# Substitutions in an antibody Fv modelled against an mRNA interferase

The target was an mRNA interferase from Actinomycetes.

Target sequence: MTRIRTGEVWLALLDPVVGHEQGGRRPVVVVSADGLHSLPIDMAIVVPLTGQDRGLVTQPRITGPATGLRKPSFARPEDTRAIDTARLERHLGTVDDTTLTAIRKVLRYFLDL

Starting Fv, with heavy (HC) and light (LC) chains each numbered sequentially: VH: QVQLQQSGPELVRPGASVKMSCKASGYTFTDDSMHWVKQRPGQALEWIGMILPYMGRVTLNQKFRGKATLNVDKSSNTAYMQLSSLTSEDSAVYYCARDDGGAFYWGQGTTLTVSS VL: DIQMTQSPASLSASVGETVTITCRASENIDDSVTWYQQKQGKSPQLLVYNADLLEEGVPSRFSGSGSGTQFSLKINSLQPEDFGGYFCQHLYSAPLTFGGGTKLEVK

All structures and binding outcomes described here were predicted by computation, and none was measured.

## The light-chain loops, CDR-H2 and CDR-H3

The first step concerned LC L96F, which was predicted to help binding. The CDR-L3 leucine had made no consistent contact, whereas phenylalanine rested against target R25, probably because its broad ring could reach the arginine. The variant became the incumbent, the design on which subsequent substitutions were made.

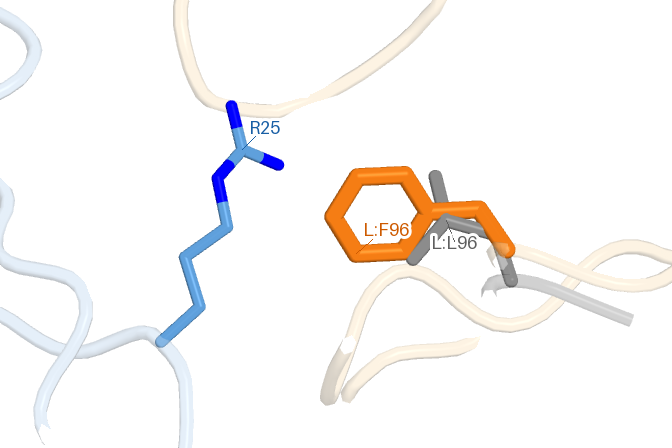
LC L96F beside target R25, with the old side chain gray, the new one orange and the target blue. In every panel, a dashed line is a polar contact in that particular model; the text follows the consensus of the predictions, so the two can differ.

When LC D52W was set against the incumbent, its predicted binding was far weaker. The CDR-L2 aspartate had formed a salt bridge with target K71. Tryptophan found no lasting partner, and LC N50 and L53 also lost hold of that lysine, suggesting that the bridge positioned it for the rest of the loop.

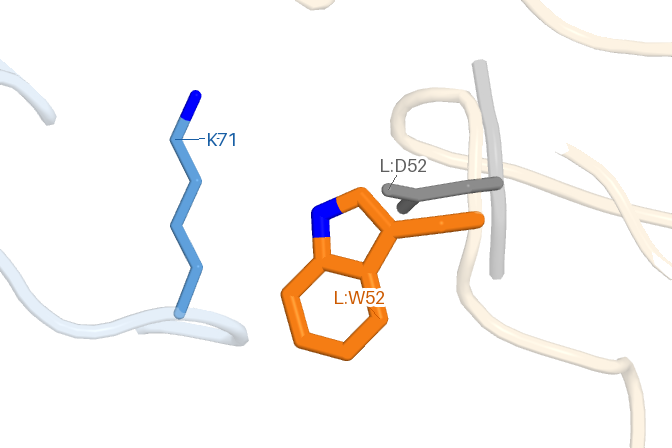
LC D52W beside target K71.

According to the model, HC G101Q with LC L53V left binding about the same. Glycine in CDR-H3 had only grazed the target, while glutamine reached target L92, and valine preserved the contact with target K71. These and some shifts elsewhere brought no net benefit, and neither substitution was kept.

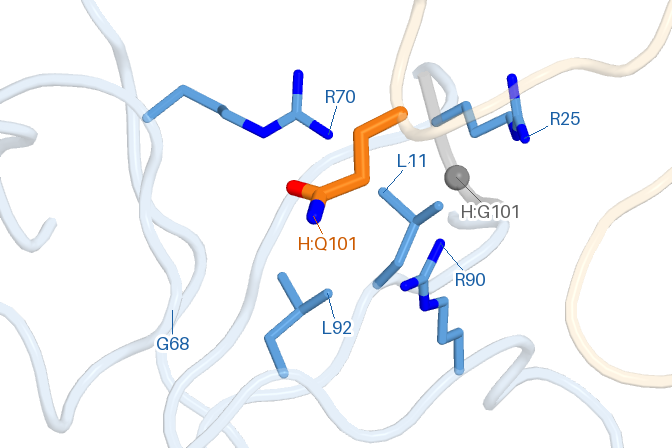
HC G101Q among target L11, R25, G68, R70, R90 and L92.

Predicted binding with HC R57Q and LC D52H trailed far behind that of the incumbent. Glutamine in CDR-H2 still touched target A86 but lacked the arginine's hydrogen bond to its backbone. Histidine reproduced the losses at target K71 seen with tryptophan, making it a plausible cause, although the pairing left this unproven.

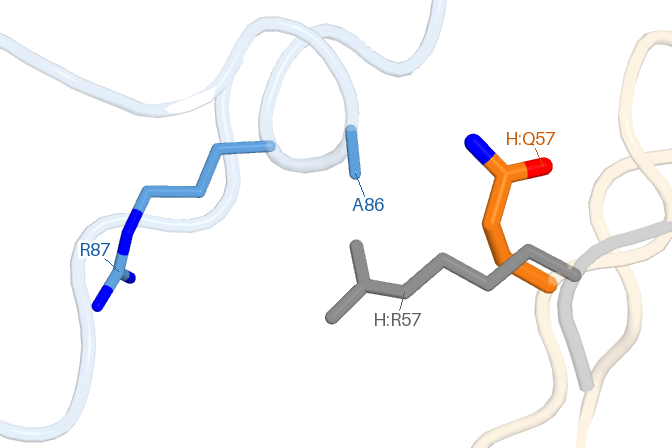
HC R57Q beside target A86 and R87.

Compared with the incumbent, the variant carrying HC G101Y and LC D30E was expected to be the stronger binder. Where glycine had offered almost nothing, tyrosine lay against target L11, R70, R90 and L92, with a backbone hydrogen bond to R70. Neighbouring HC D100 gained a backbone hydrogen bond to target R70 and exchanged its backbone bond to target R90 for a salt bridge. In CDR-L1, glutamate maintained the bridge to target R26. Filling the space among leucines and arginine stems seemed the likelier explanation, but the step did not isolate it. Both substitutions were carried forward.

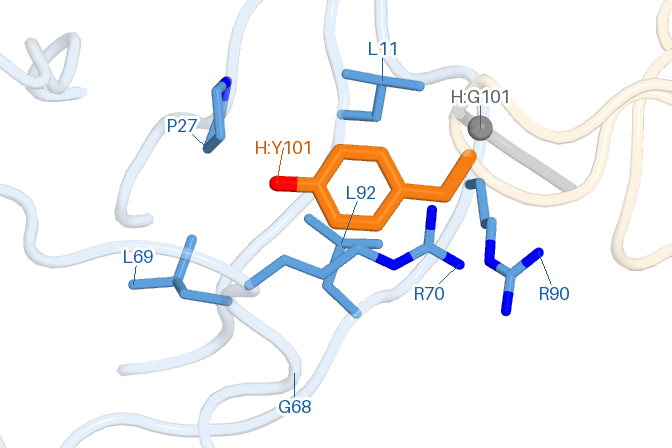
HC G101Y among target L11, R70, R90 and L92.

## CDR-L3, CDR-L1 and their surroundings

The binder was next changed by LC L91S and LC P95V, and predicted binding was enhanced. In the incumbent, the leucine had only brushed target R25. Serine made a backbone hydrogen bond to it, as did LC S93, and LC N50 gained a hydrogen bond to target R70. Neither proline nor valine at LC 95 engaged the target, so any effect there was presumably through loop shape. Meanwhile, HC S33 lost its hydrogen bond to target E89, and HC D99 lost both its bridge to target R25 and its unfavourable proximity to E89. This variant became the incumbent.

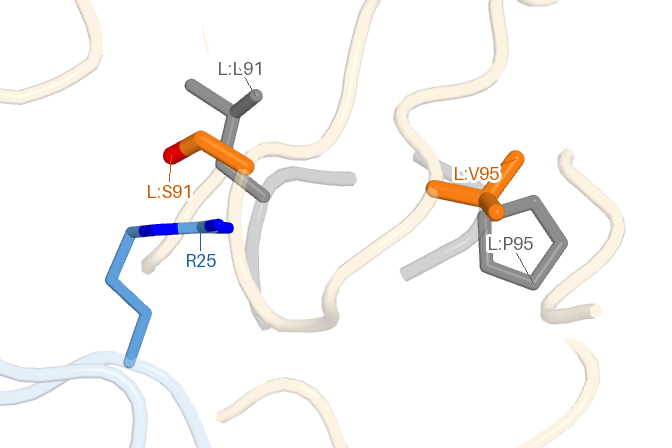
LC L91S and LC P95V with target R25.

The following step concerned LC D31G, which was predicted to hurt binding. Glycine offered nothing in place of the aspartate's salt bridge to target K71, implying that this lysine was best served by acidic partners from both CDR-L1 and CDR-L2.

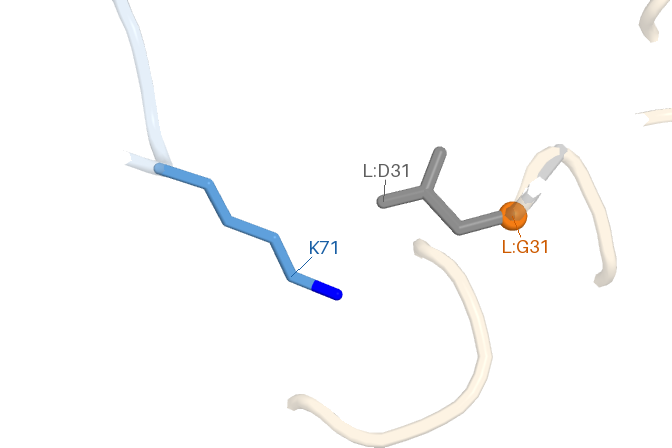
LC D31G beside target K71.

Set against the incumbent, the variant with HC D99N and LC Y92G bound far more weakly in the model. Aspartate and asparagine alike made only glancing contact with target R90. Glycine kept the main-chain hydrogen bond to target R25 but lost the tyrosine's packing against target G24. Added loop flexibility may have contributed, as may the missing charge.

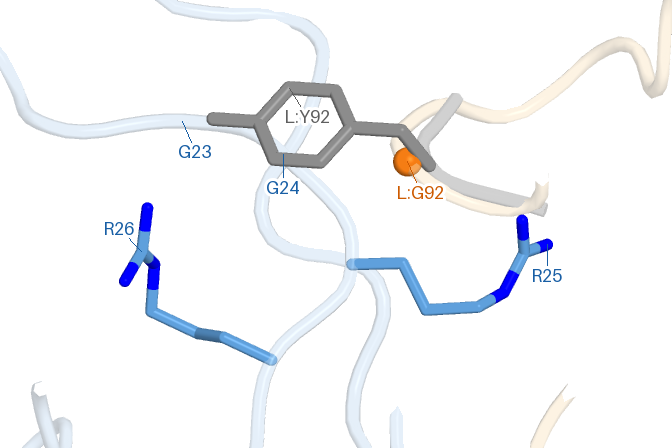
LC Y92G along target G23, G24, R25 and R26.

The model indicated that LC E30W with LC S93G greatly weakened the interface. The glutamate had paired with target R26, and the serine had made a backbone hydrogen bond to target R25. The variant could not be placed reliably on the target, so its contacts offered no explanation, although tryptophan could not have preserved a salt bridge.

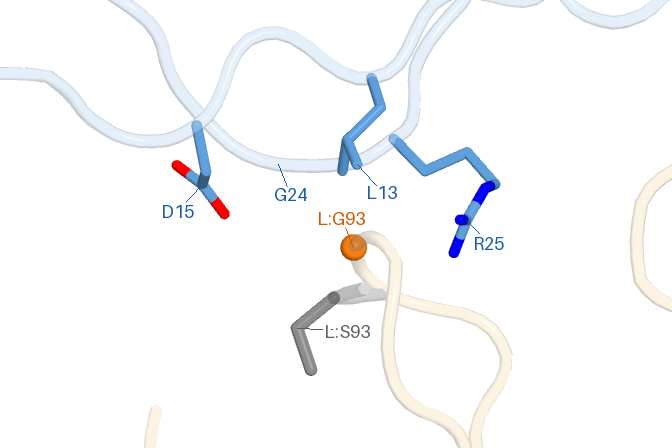
LC S93G, superimposed on the earlier design's pose, near target L13, D15, G24 and R25.

Computed binding by the LC Y92L variant fell short of the incumbent's. Like tyrosine, leucine lay against target G24 and shared a main-chain hydrogen bond with target R25, so the contacts did not explain the decline. A flat ring may simply have covered the glycine backbone better.

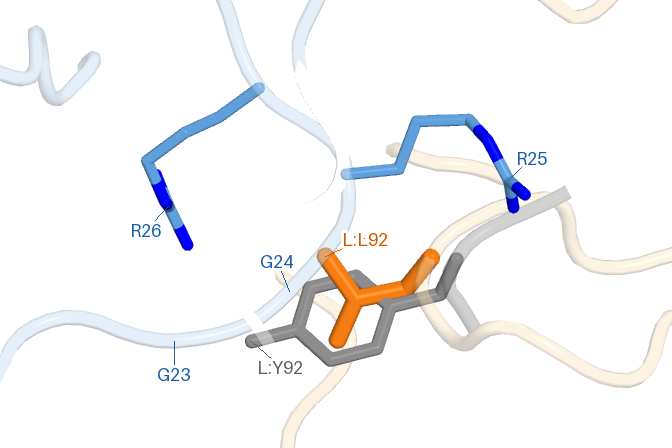
LC Y92L along target G23, G24, R25 and R26.

## Around target R70 and K71

Relative to the incumbent, LC L53K was predicted to give a much weaker binder. Leucine had touched both target R70 and K71, whereas lysine touched only R70. The bonds from LC N50 and D52 to target K71 also disappeared, consistent with repulsion between the lysines.

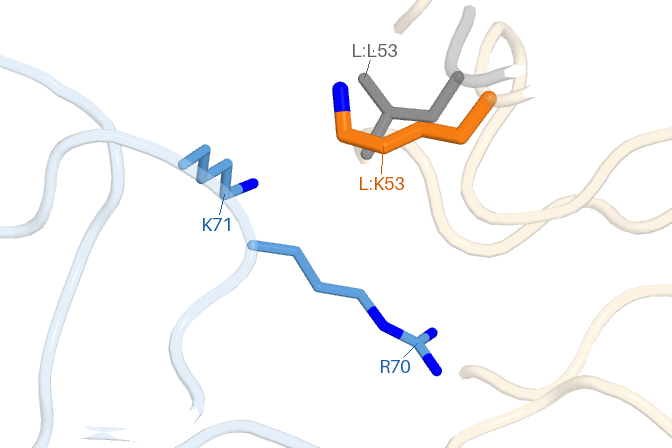
LC L53K beside target R70 and K71.

HC Y101F and LC D52T were then introduced together, and modelled binding was impaired. Phenylalanine retained most of the tyrosine's contacts, trading target R90 for P27. Threonine reduced the salt bridge with target K71 to a hydrogen bond. Either the lost hydroxyl at HC 101 or the lost charge could have been responsible.

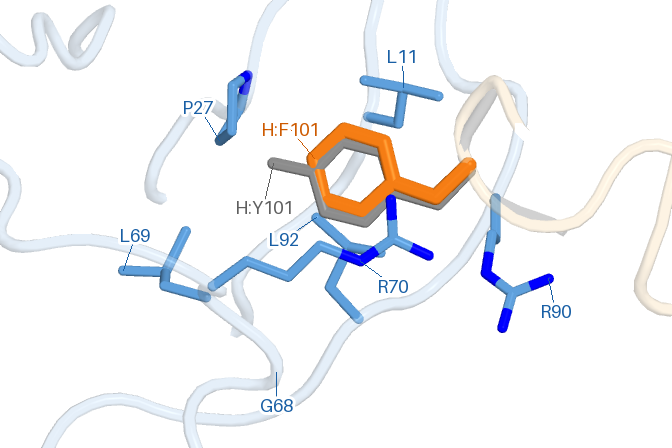
HC Y101F among target L11, P27, R70, R90 and L92.

Another step paired HC Y101H with LC N50S, which was predicted to harm binding. Histidine formed hydrogen bonds with target R90 and the backbone of G68, but gave up the contact with L11 and the backbone bond to R70. Serine kept the backbone bond to target K71 while losing the asparagine's hydrogen bond to R70. The new polar contacts apparently did not compensate.

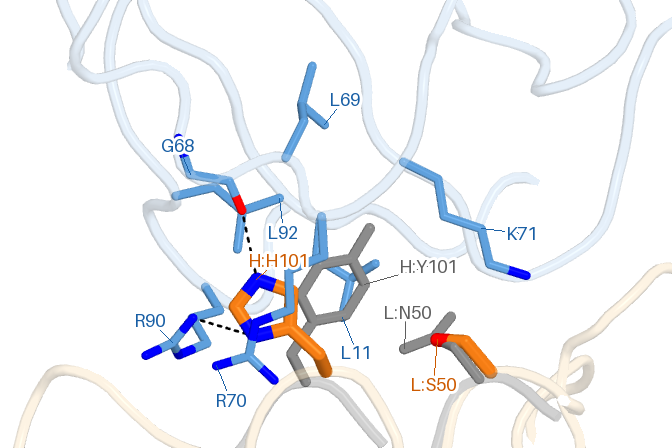
HC Y101H and LC N50S near target L11, G68, R70, K71, R90 and L92.

In comparison with the incumbent, the LC Y49E variant had weaker predicted binding. This framework tyrosine had leaned against target R70, and glutamate formed a salt bridge instead. However, HC D100, HC Y101 and LC N50 all lost hydrogen bonds to that arginine. The ring may have held R70 in an arrangement worth more than an additional charge pair.

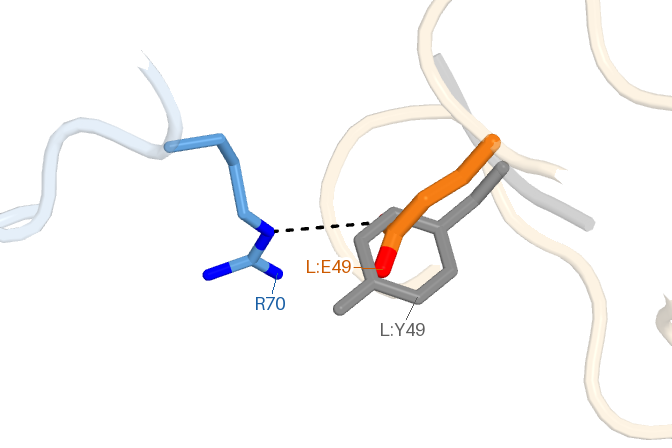
LC Y49E beside target R70.

In the model, LC D52P weakened the interface. Proline removed the salt bridge to target K71, and LC N50 and L53 again lost contact with it. The same losses with such different side chains pointed to the absent carboxylate as the shared cause.

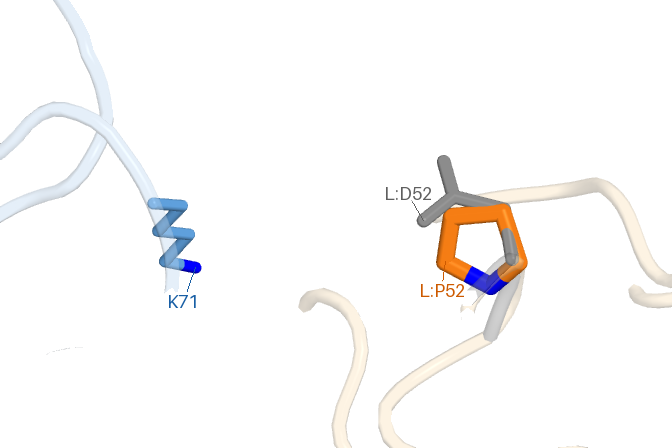
LC D52P beside target K71.

Expected binding with HC Y54M and LC L53E lagged far behind the incumbent's. The CDR-H2 tyrosine had rested on target R3, whereas methionine scarcely reached target T2. Glutamate stayed against target K71 without forming a salt bridge, and both it and LC N50 lost contact with target R70. A complementary charge thus did not guarantee pairing, though the two substitutions' effects could not be separated.

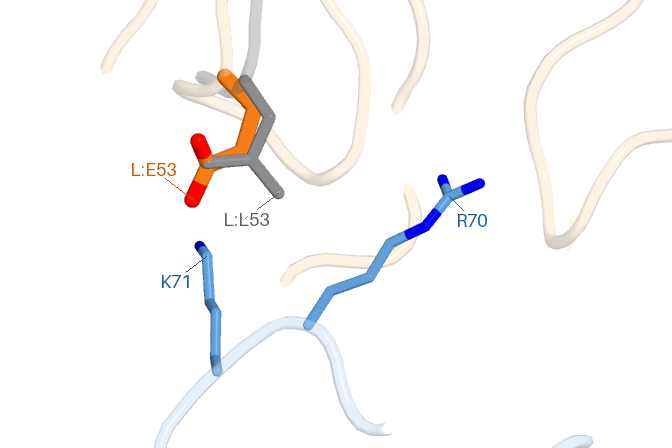
LC L53E beside target R70 and K71.

Against the incumbent, the variant with HC Y54S and HC Y101L was predicted to be the weaker binder. Serine lost the contact with target R3, while leucine kept all the partners of HC Y101. The missing ring at HC 54 was the more visible change, but a poorer fit by leucine remained possible.

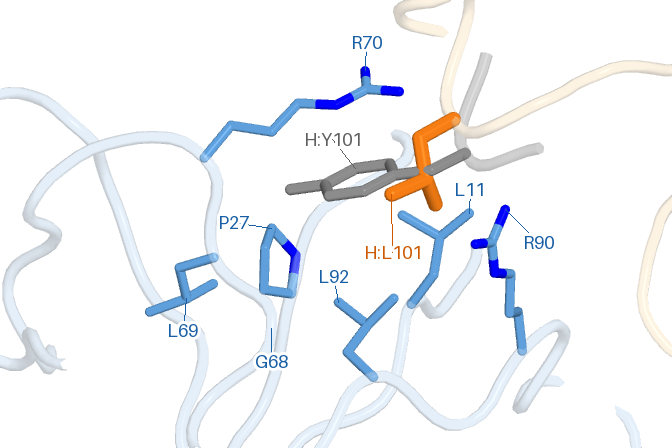
HC Y101L among target L11, R70, R90 and L92.

## The interface as a whole

The best design was the incumbent established at the sixth step, carrying HC G101Y with LC D30E, L91S, P95V and L96F. Its predicted binding was far better than that of the starting Fv, and its interface was modelled with confidence.

Final sequence: VH: QVQLQQSGPELVRPGASVKMSCKASGYTFTDDSMHWVKQRPGQALEWIGMILPYMGRVTLNQKFRGKATLNVDKSSNTAYMQLSSLTSEDSAVYYCARDDYGAFYWGQGTTLTVSS VL: DIQMTQSPASLSASVGETVTITCRASENIEDSVTWYQQKQGKSPQLLVYNADLLEEGVPSRFSGSGSGTQFSLKINSLQPEDFGGYFCQHSYSAVFTFGGGTKLEVK

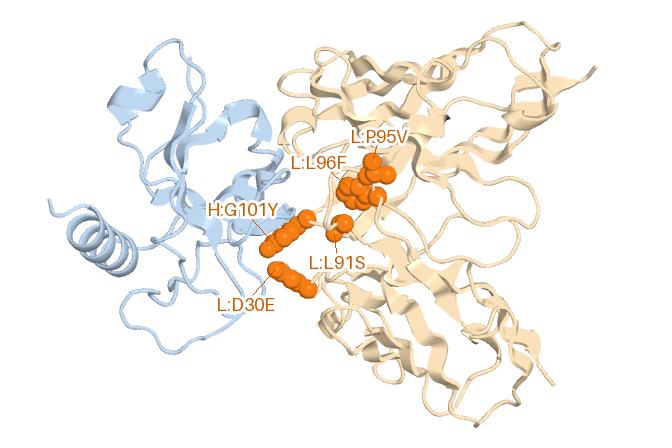
The final complex, with the target pale blue, the binder pale orange and the substituted side chains as orange spheres.

On this basic surface, the predictions favoured acids at particular sites: LC 31 and 52 for target K71, and LC 30, as aspartate or glutamate, for target R26. HC D32 bridged to target R90, and HC D100 to both R70 and R90, though neither position was varied.

They also favoured aromatic rings at LC 96 against target R25, LC 92 against target G24 and LC 49 against target R70. Paired substitutions gave less direct support for tyrosine at HC 101 and 54, asparagine at LC 50, and serine at LC 91 with valine at LC 95. LC 53 appeared to suit an uncharged aliphatic side chain.

The predictions argued against removing the acids around target K71, placing a charge at LC 53, or trading the LC 49 ring for a salt bridge. More tentatively, they disfavoured glycine at LC 92 or 93, where CDR-L3 ran alongside target R25.